Biochemist: A methionine on one helix of this target, a bacterial STAS domain-containing protein, sits ringed by nanobody side chains. Here are both chains, numbered sequentially rather than by an antibody scheme.

Target: MSNFTINTEKSADIFIVRSNGYLDENGGAAVFSAVNKELPAGCNKVILNLKESPVINSQGIAQIIELSEIIVDEKGGELAFVGLSDLTYGVFKMVGLLQMGNPFESETEAIEAMRQ

Starting nanobody: EVQLVESGGGVVQPGRSLRLSCAASGFSISDNEMHWVRQAPGKGLEWIGNIDSGGSASYNPSLKSLVTISRDDSTNTLYLQMNSLRAEDTAIYYCARRVVILRPGRKHSQVKMYWGKGTLVTVSS

A model of the two together, with the target as the first chain:
């Protein structure tokens, strides 16, 4: 049984999504659904904190790509990734996600960058 | 129509070498950026390296001394040479085609990845 969990938080004009678990098809879909259902109207600054999700497969990547296109292209928003593992960083770079969202070591750094 | 078929996997002893193949059809590998990626049991995807359309290869720094990527344009086949195999090299190995799609009027180009089914390599004594 997968123990994938999601925690969300609104911090001023920034929506933070924190995942815990394996970013496979189910985990990626859970992240996607959390943003789609809970992103406040008019909010277009999103932090994906993946520190507790250091492992991702191709289906999880597909879900994150689709979400990133919605946030950045459709909504004209900003996207940050927090806590990418070395493995996840490599595949995010390969698939072009780091062109759509900026990586940070912490939520504090991401929040600071998004306020500027 | 477009296919990537990996082969050459199997059980090998630690310290041995293995060459994997990726037969491509429906497109020319010499016109494309081609990648090798692996996924060990219970682990995430790990980028191994690529070869661009100009034939220049780039590698994951942690694997650079152990792997070589090459291709044969006449047979439309991509290769991964792996040396000094260890138990942690046990994984499913995928070849992948990276395509950049320009989207006029959009802020960013789109990257599409086309994956093969993978070939299993088990390093065991």
């Amino acid at each position: 049984m997968s123990n994938f969990t999601i925690n969300t938080e609104k911090s001023a004009d920034i929506f933070i999504v924190r995942s815990n678990g394996y970013l496979d098809e189910n985990g990626g879909a859970a992240v996607f659904s959390a943003v789609n259902k809970e992103l406040p109207a008019g909010c277009n600054k999103v932090i994906l904190n993946l520190k507790e999700s250091p492992v991702i497969n191709s289906q999880g990547i597909a879900q994150i790509i689709e979400l990133s296109e919605i946030i950045v292209d459709e909504k004209g928003g900003e996207l940050a990734f927090v806590g990418l593992s070395d493995l996840t960083y490599g595949v995010f770079k390969m698939v072009g996600l780091l062109q759509m969202g900026n990586p940070f070591e912490s939520e504090t750094e991401a929040i600071e960058a998004m306020r500027q | 129509e477009v296919q990537l078929v990996e082969s050459g996997g199997g059980v090998v002893q630690p310290g041995r070498s293995l060459r994997l193949s990726c037969a491509a059809s429906g497109f020319s590998i010499s016109d494309n950026e081609m990648h090798w990626v692996r996924q060990a049991p219970g682990k995430g995807l790990e980028w191994i390296g690529n070869i661009d359309s100009g034939g220049s290869a780039s590698y994951n720094p942690s694997l650079k001394s152990l792997v070589t990527i090459s291709r044969d344009d006449s047979t439309n086949t991509l290769y991964l040479q792996m040396n000094s195999l260890r138990a942690e090299d046990t994984a499913i190995y995928y070849c992948a085609r990276r395509v950049v799609i320009l989207r006029p009027g959009r802020k960013h180009s789109q990257v599409k990845m086309y994956w093969g089914k993978g070939t299993l390599v088990t390093v065991s004594s």

How do they meet?

Structural biologist: The structures and every shift in binding are computed, with no measurement to confirm them. That methionine is target M94, surrounded by binder H35, V37, W47, M113 and W115. Farther along, the binder's CDR3 loop reaches the target's acidic E69 and D73.

Biochemist: The first trial swaps two CDR3 residues, Q110→N/V111→W. What happens?

Structural biologist: It is predicted to bind far more weakly than the start. Binder Q110 hydrogen-bonds to target E69, and V111 rests on target V95. The variant has no reliable pose, but asparagine may fall short, or tryptophan may be too bulky.

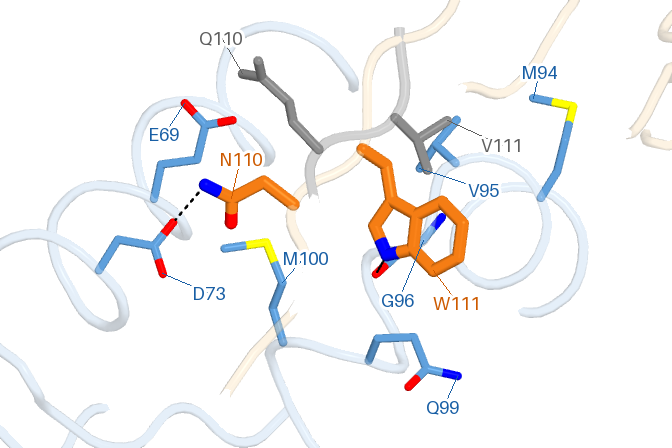
Q110→N/V111→W, with old side chains gray, new ones orange, and target residues including E69 and V95 blue. In every panel, a dashed line is a polar contact in that particular model; only those that persist from model to model count as bonds in the text.

Biochemist: And H35→M/Q110→Y, which involves CDR1?

Structural biologist: That pair is predicted to impair binding severely. It alters residues touching target M94 and E69 together, and without a dependable pose I cannot blame either swap.

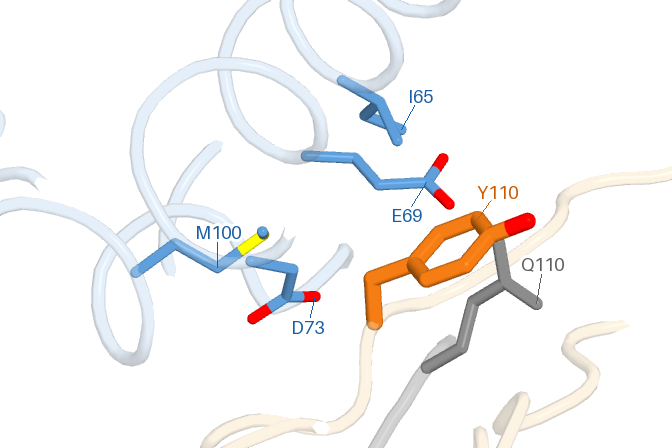
Q110→Y beside target I65, E69, D73 and M100.

Biochemist: What about M113→V in CDR3?

Structural biologist: Predicted binding is essentially unchanged, so the start remains the current lead. Valine touches target M94 and V95 as methionine does, suggesting a smaller hydrophobic group suffices. Elsewhere, binder V111 gains contact with target G96, while R106 loses its salt bridge to target D73.

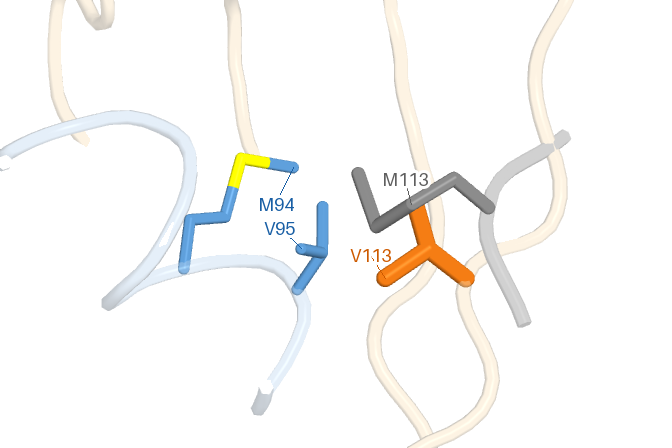
M113→V with target M94 and V95.

Biochemist: How does R98→E/V111→I fare, in the same loop?

Structural biologist: Weaker binding is predicted. Binder R98 donates a hydrogen bond to the target's M94 backbone, which a glutamate side chain normally cannot do. Isoleucine might also crowd target V95, though the variant's placement is uncertain.

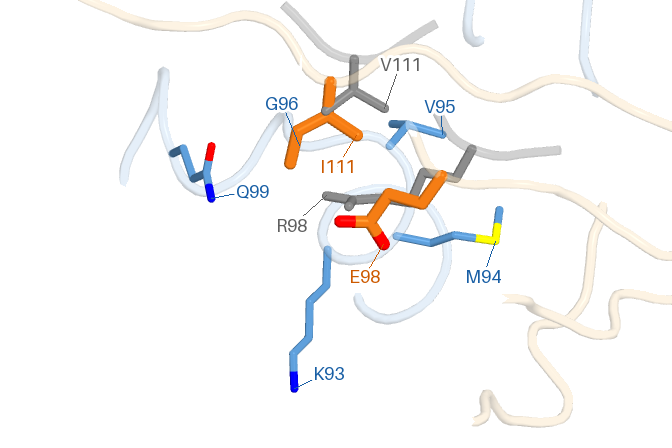
R98→E/V111→I near target K93, M94, V95 and G96.

Biochemist: And R106→K/V111→A?

Structural biologist: These swaps are predicted to impair binding, and no trustworthy pose emerges. Binder R106 lies against target D73 in a salt bridge. Lysine keeps the charge with less reach, and alanine offers target V95 less surface, so either could contribute.

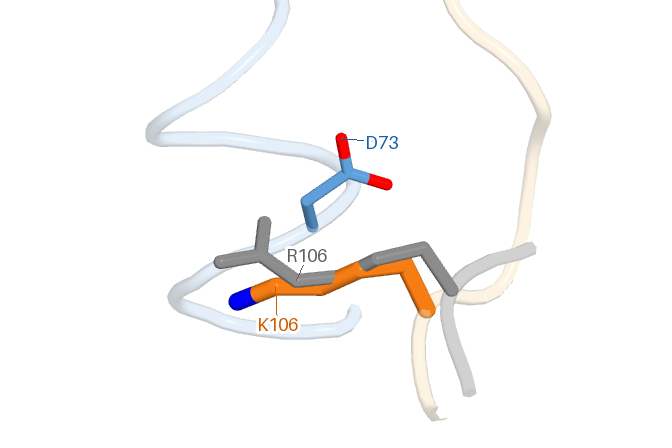
R106→K beside target D73.

Biochemist: What does R98→S do alone?

Structural biologist: It is predicted to bind much more weakly. Serine is probably too short to reach the backbone of target M94, although there is no firm pose to check.

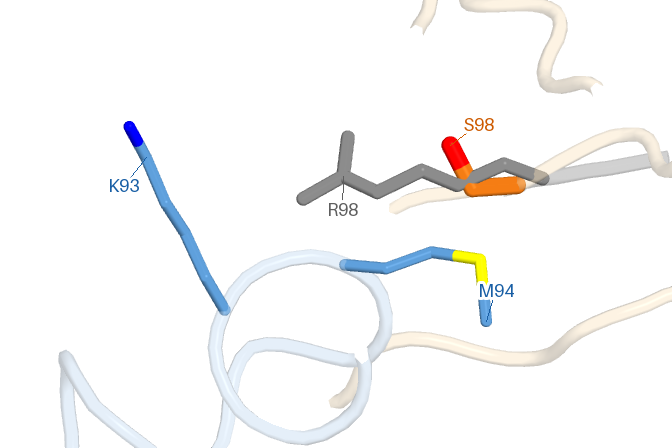
R98→S with target K93 and M94.

Biochemist: How about S109→R, midway along CDR3?

Structural biologist: Predicted binding stays about level, and the swap is not kept. Neither side chain holds a steady contact with the target, which may explain the indifference.

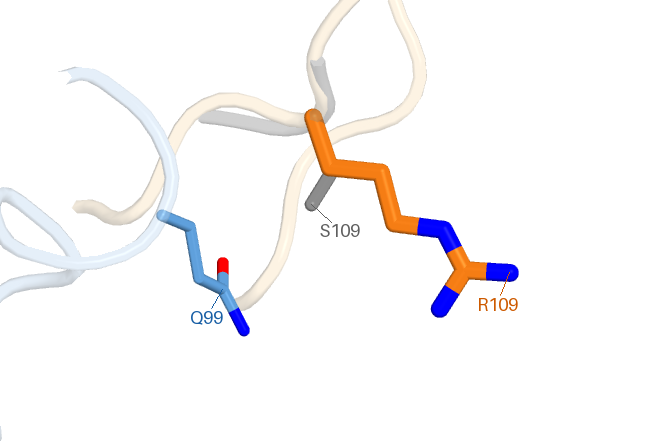
S109→R near target Q99.

Biochemist: And R98→K?

Structural biologist: This is predicted to improve binding greatly, and it becomes the current lead. Lysine keeps the hydrogen bond to the target's M94 backbone, while binder Q110 loses its bond to target E69. Those contacts don't explain the gain; perhaps lysine's compact charged tip fits better than arginine's broad one.

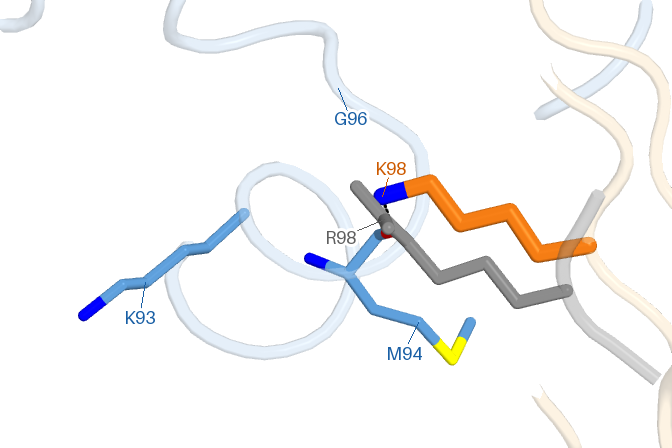
R98→K with target K93, M94 and G96.

Biochemist: With K98 carried forward, what comes of H35→W/Q110→H?

Structural biologist: Far weaker binding is predicted. In the current lead, H35 presses against target M94, while Q110 only grazes target E69. Tryptophan could overfill the space around the methionine, but the variant cannot be placed reliably and neither swap is isolated.

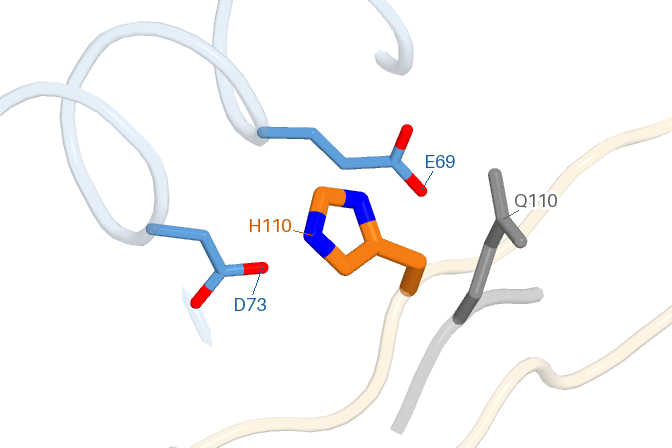
Q110→H beside target E69 and D73.

Biochemist: What about V111→L by itself?

Structural biologist: It is predicted to impair binding sharply. Valine sits against target V95, whereas leucine contacts target G96 instead. Both are hydrophobic, so shape probably matters: leucine is longer and branches farther from the backbone.

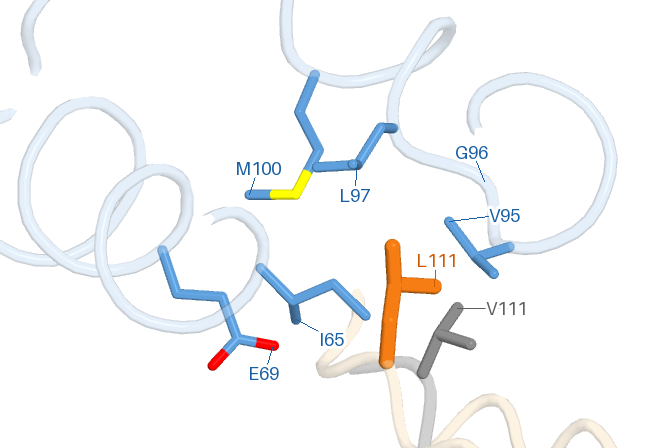
V111→L among target I65, E69, V95, G96 and M100.

Biochemist: And H108→I/K112→R, also in CDR3?

Structural biologist: That variant is predicted to bind more tightly and takes over as the current lead. H108 merely brushes the target, but I108 nestles against target E69, V72, D73 and M100. K112 has no stable partner, whereas R112 forms a salt bridge with E69. Binder K98 also picks up target V95, while V111 trades that contact for a hydrogen bond from its backbone to E69. Nonpolar packing and charge pairing may both help, but I cannot divide the credit.

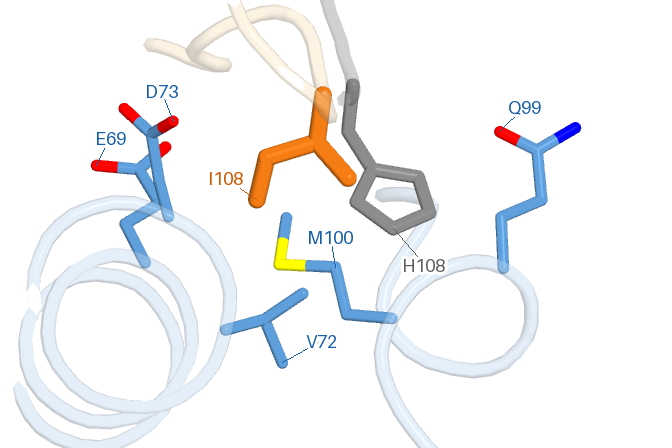
H108→I with target E69, V72, D73 and M100.

Biochemist: From there, what does I108→H/R112→H do?

Structural biologist: It is predicted to bind more weakly, so I108 and R112 stay. H108 only skims target V72 and Q99, and H112, probably mostly uncharged, loses the E69 salt bridge. Binder K98 also lets go of target V95, and Q110 and V111 lose contacts with E69, suggesting a looser loop overall.

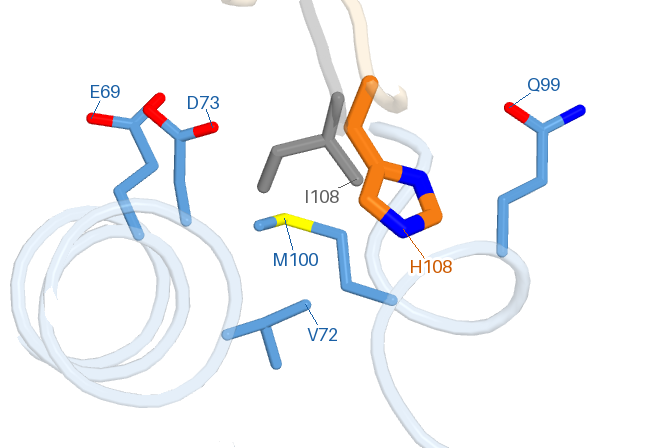
I108→H near target E69, V72, D73 and Q99.

Biochemist: How does K98→S/M113→F compare?

Structural biologist: The pair is predicted to impair binding heavily. Both original residues lean on target V95, and K98 bonds to the M94 backbone. The new contacts are uncertain. The result echoes the earlier serine at 98, so it says little about phenylalanine.

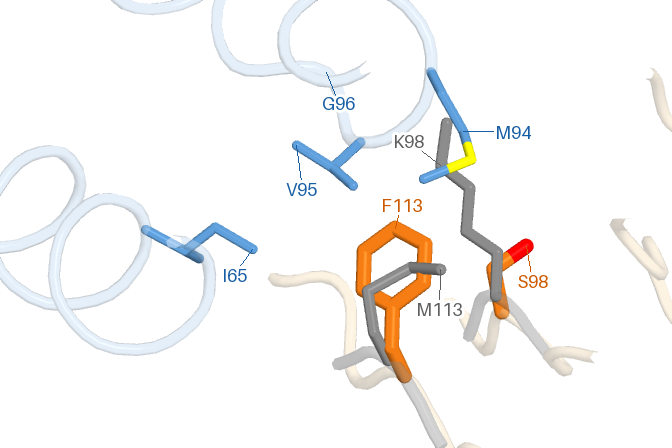
K98→S/M113→F laid onto the earlier design's pose, with target I65, M94, V95 and G96.

Biochemist: And S109→D/Q110→H?

Structural biologist: Tighter binding is predicted, making this the current lead. H110 keeps glutamine's packing against target E69 and adds a hydrogen bond to D73, while D109 hardly reaches target M100. Nearby, binder R106 gains a hydrogen bond to the D73 backbone, and K107 meets target V72 and bonds to the G77 backbone. The loop may settle more closely, through either swap. Evidently histidine can be accommodated at 110, which casts suspicion on tryptophan in the earlier H35→W/Q110→H.

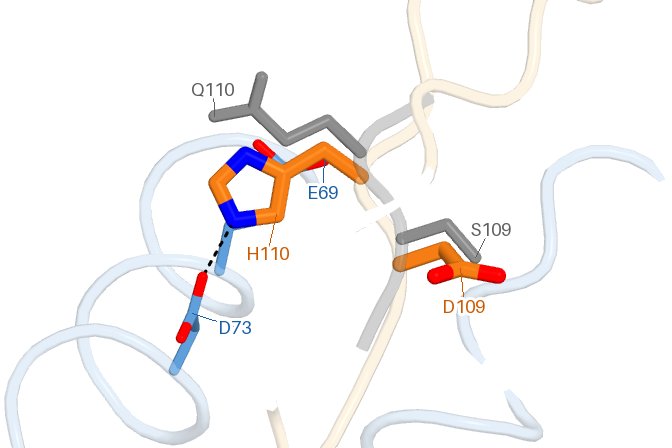
S109→D/Q110→H with target E69 and D73.

Biochemist: What about H110→F/R112→H?

Structural biologist: It is predicted to bind more weakly. Phenylalanine lies against target E69 and D73 but cannot make histidine's hydrogen bond. H112 again lacks the E69 salt bridge, and binder R106 loses its bond to the D73 backbone. Packing alone seems a poor substitute for polar partners here, though the swaps are not separated.

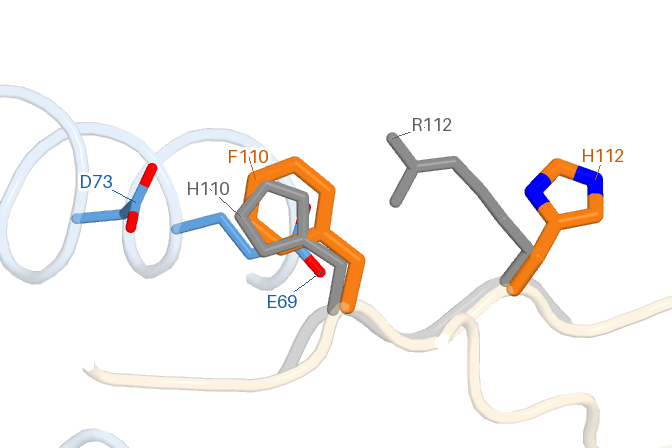
H110→F/R112→H beside target E69 and D73.

Biochemist: Which design comes out best overall?

Structural biologist: The one carrying R98→K/H108→I/S109→D/Q110→H/K112→R. It is predicted to bind far more tightly than the start, with a confidently modelled interface.

Its sequence: EVQLVESGGGVVQPGRSLRLSCAASGFSISDNEMHWVRQAPGKGLEWIGNIDSGGSASYNPSLKSLVTISRDDSTNTLYLQMNSLRAEDTAIYYCARKVVILRPGRKIDHVRMYWGKGTLVTVSS

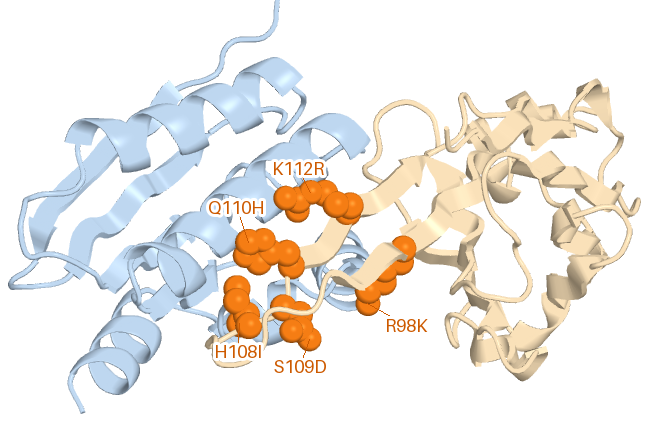
The whole final complex, with the target pale blue, the binder pale orange, and side chains that differ from the start as orange spheres.

Biochemist: So what does this target want from a binder?

Structural biologist: The predictions favor a snug surround for target M94, built from binder H35, V37, W47 and W115, with lysine at 98 bonding to its backbone. Position 113 takes methionine or valine against target V95. The framework also pairs L45 backbone to backbone with target I56, bonds Q39 to target Y22 and rests E46 on target L87, though no trial varies those.

Around target E69 and D73, they favor positive charges and hydrogen-bond donors: arginines at 103, 106 and 112, and histidine at 110. Beside these, I108 covers target V72 and M100, and K107 reaches the backbone of target G76 and G77. The preferences at 108, 110 and 112 rest on paired swaps.

They argue most directly against serine at 98 and leucine in place of V111. More tentatively, they disfavor glutamate at 98, replacing H35 with methionine or tryptophan, and giving up the polar contacts at 110 and 112.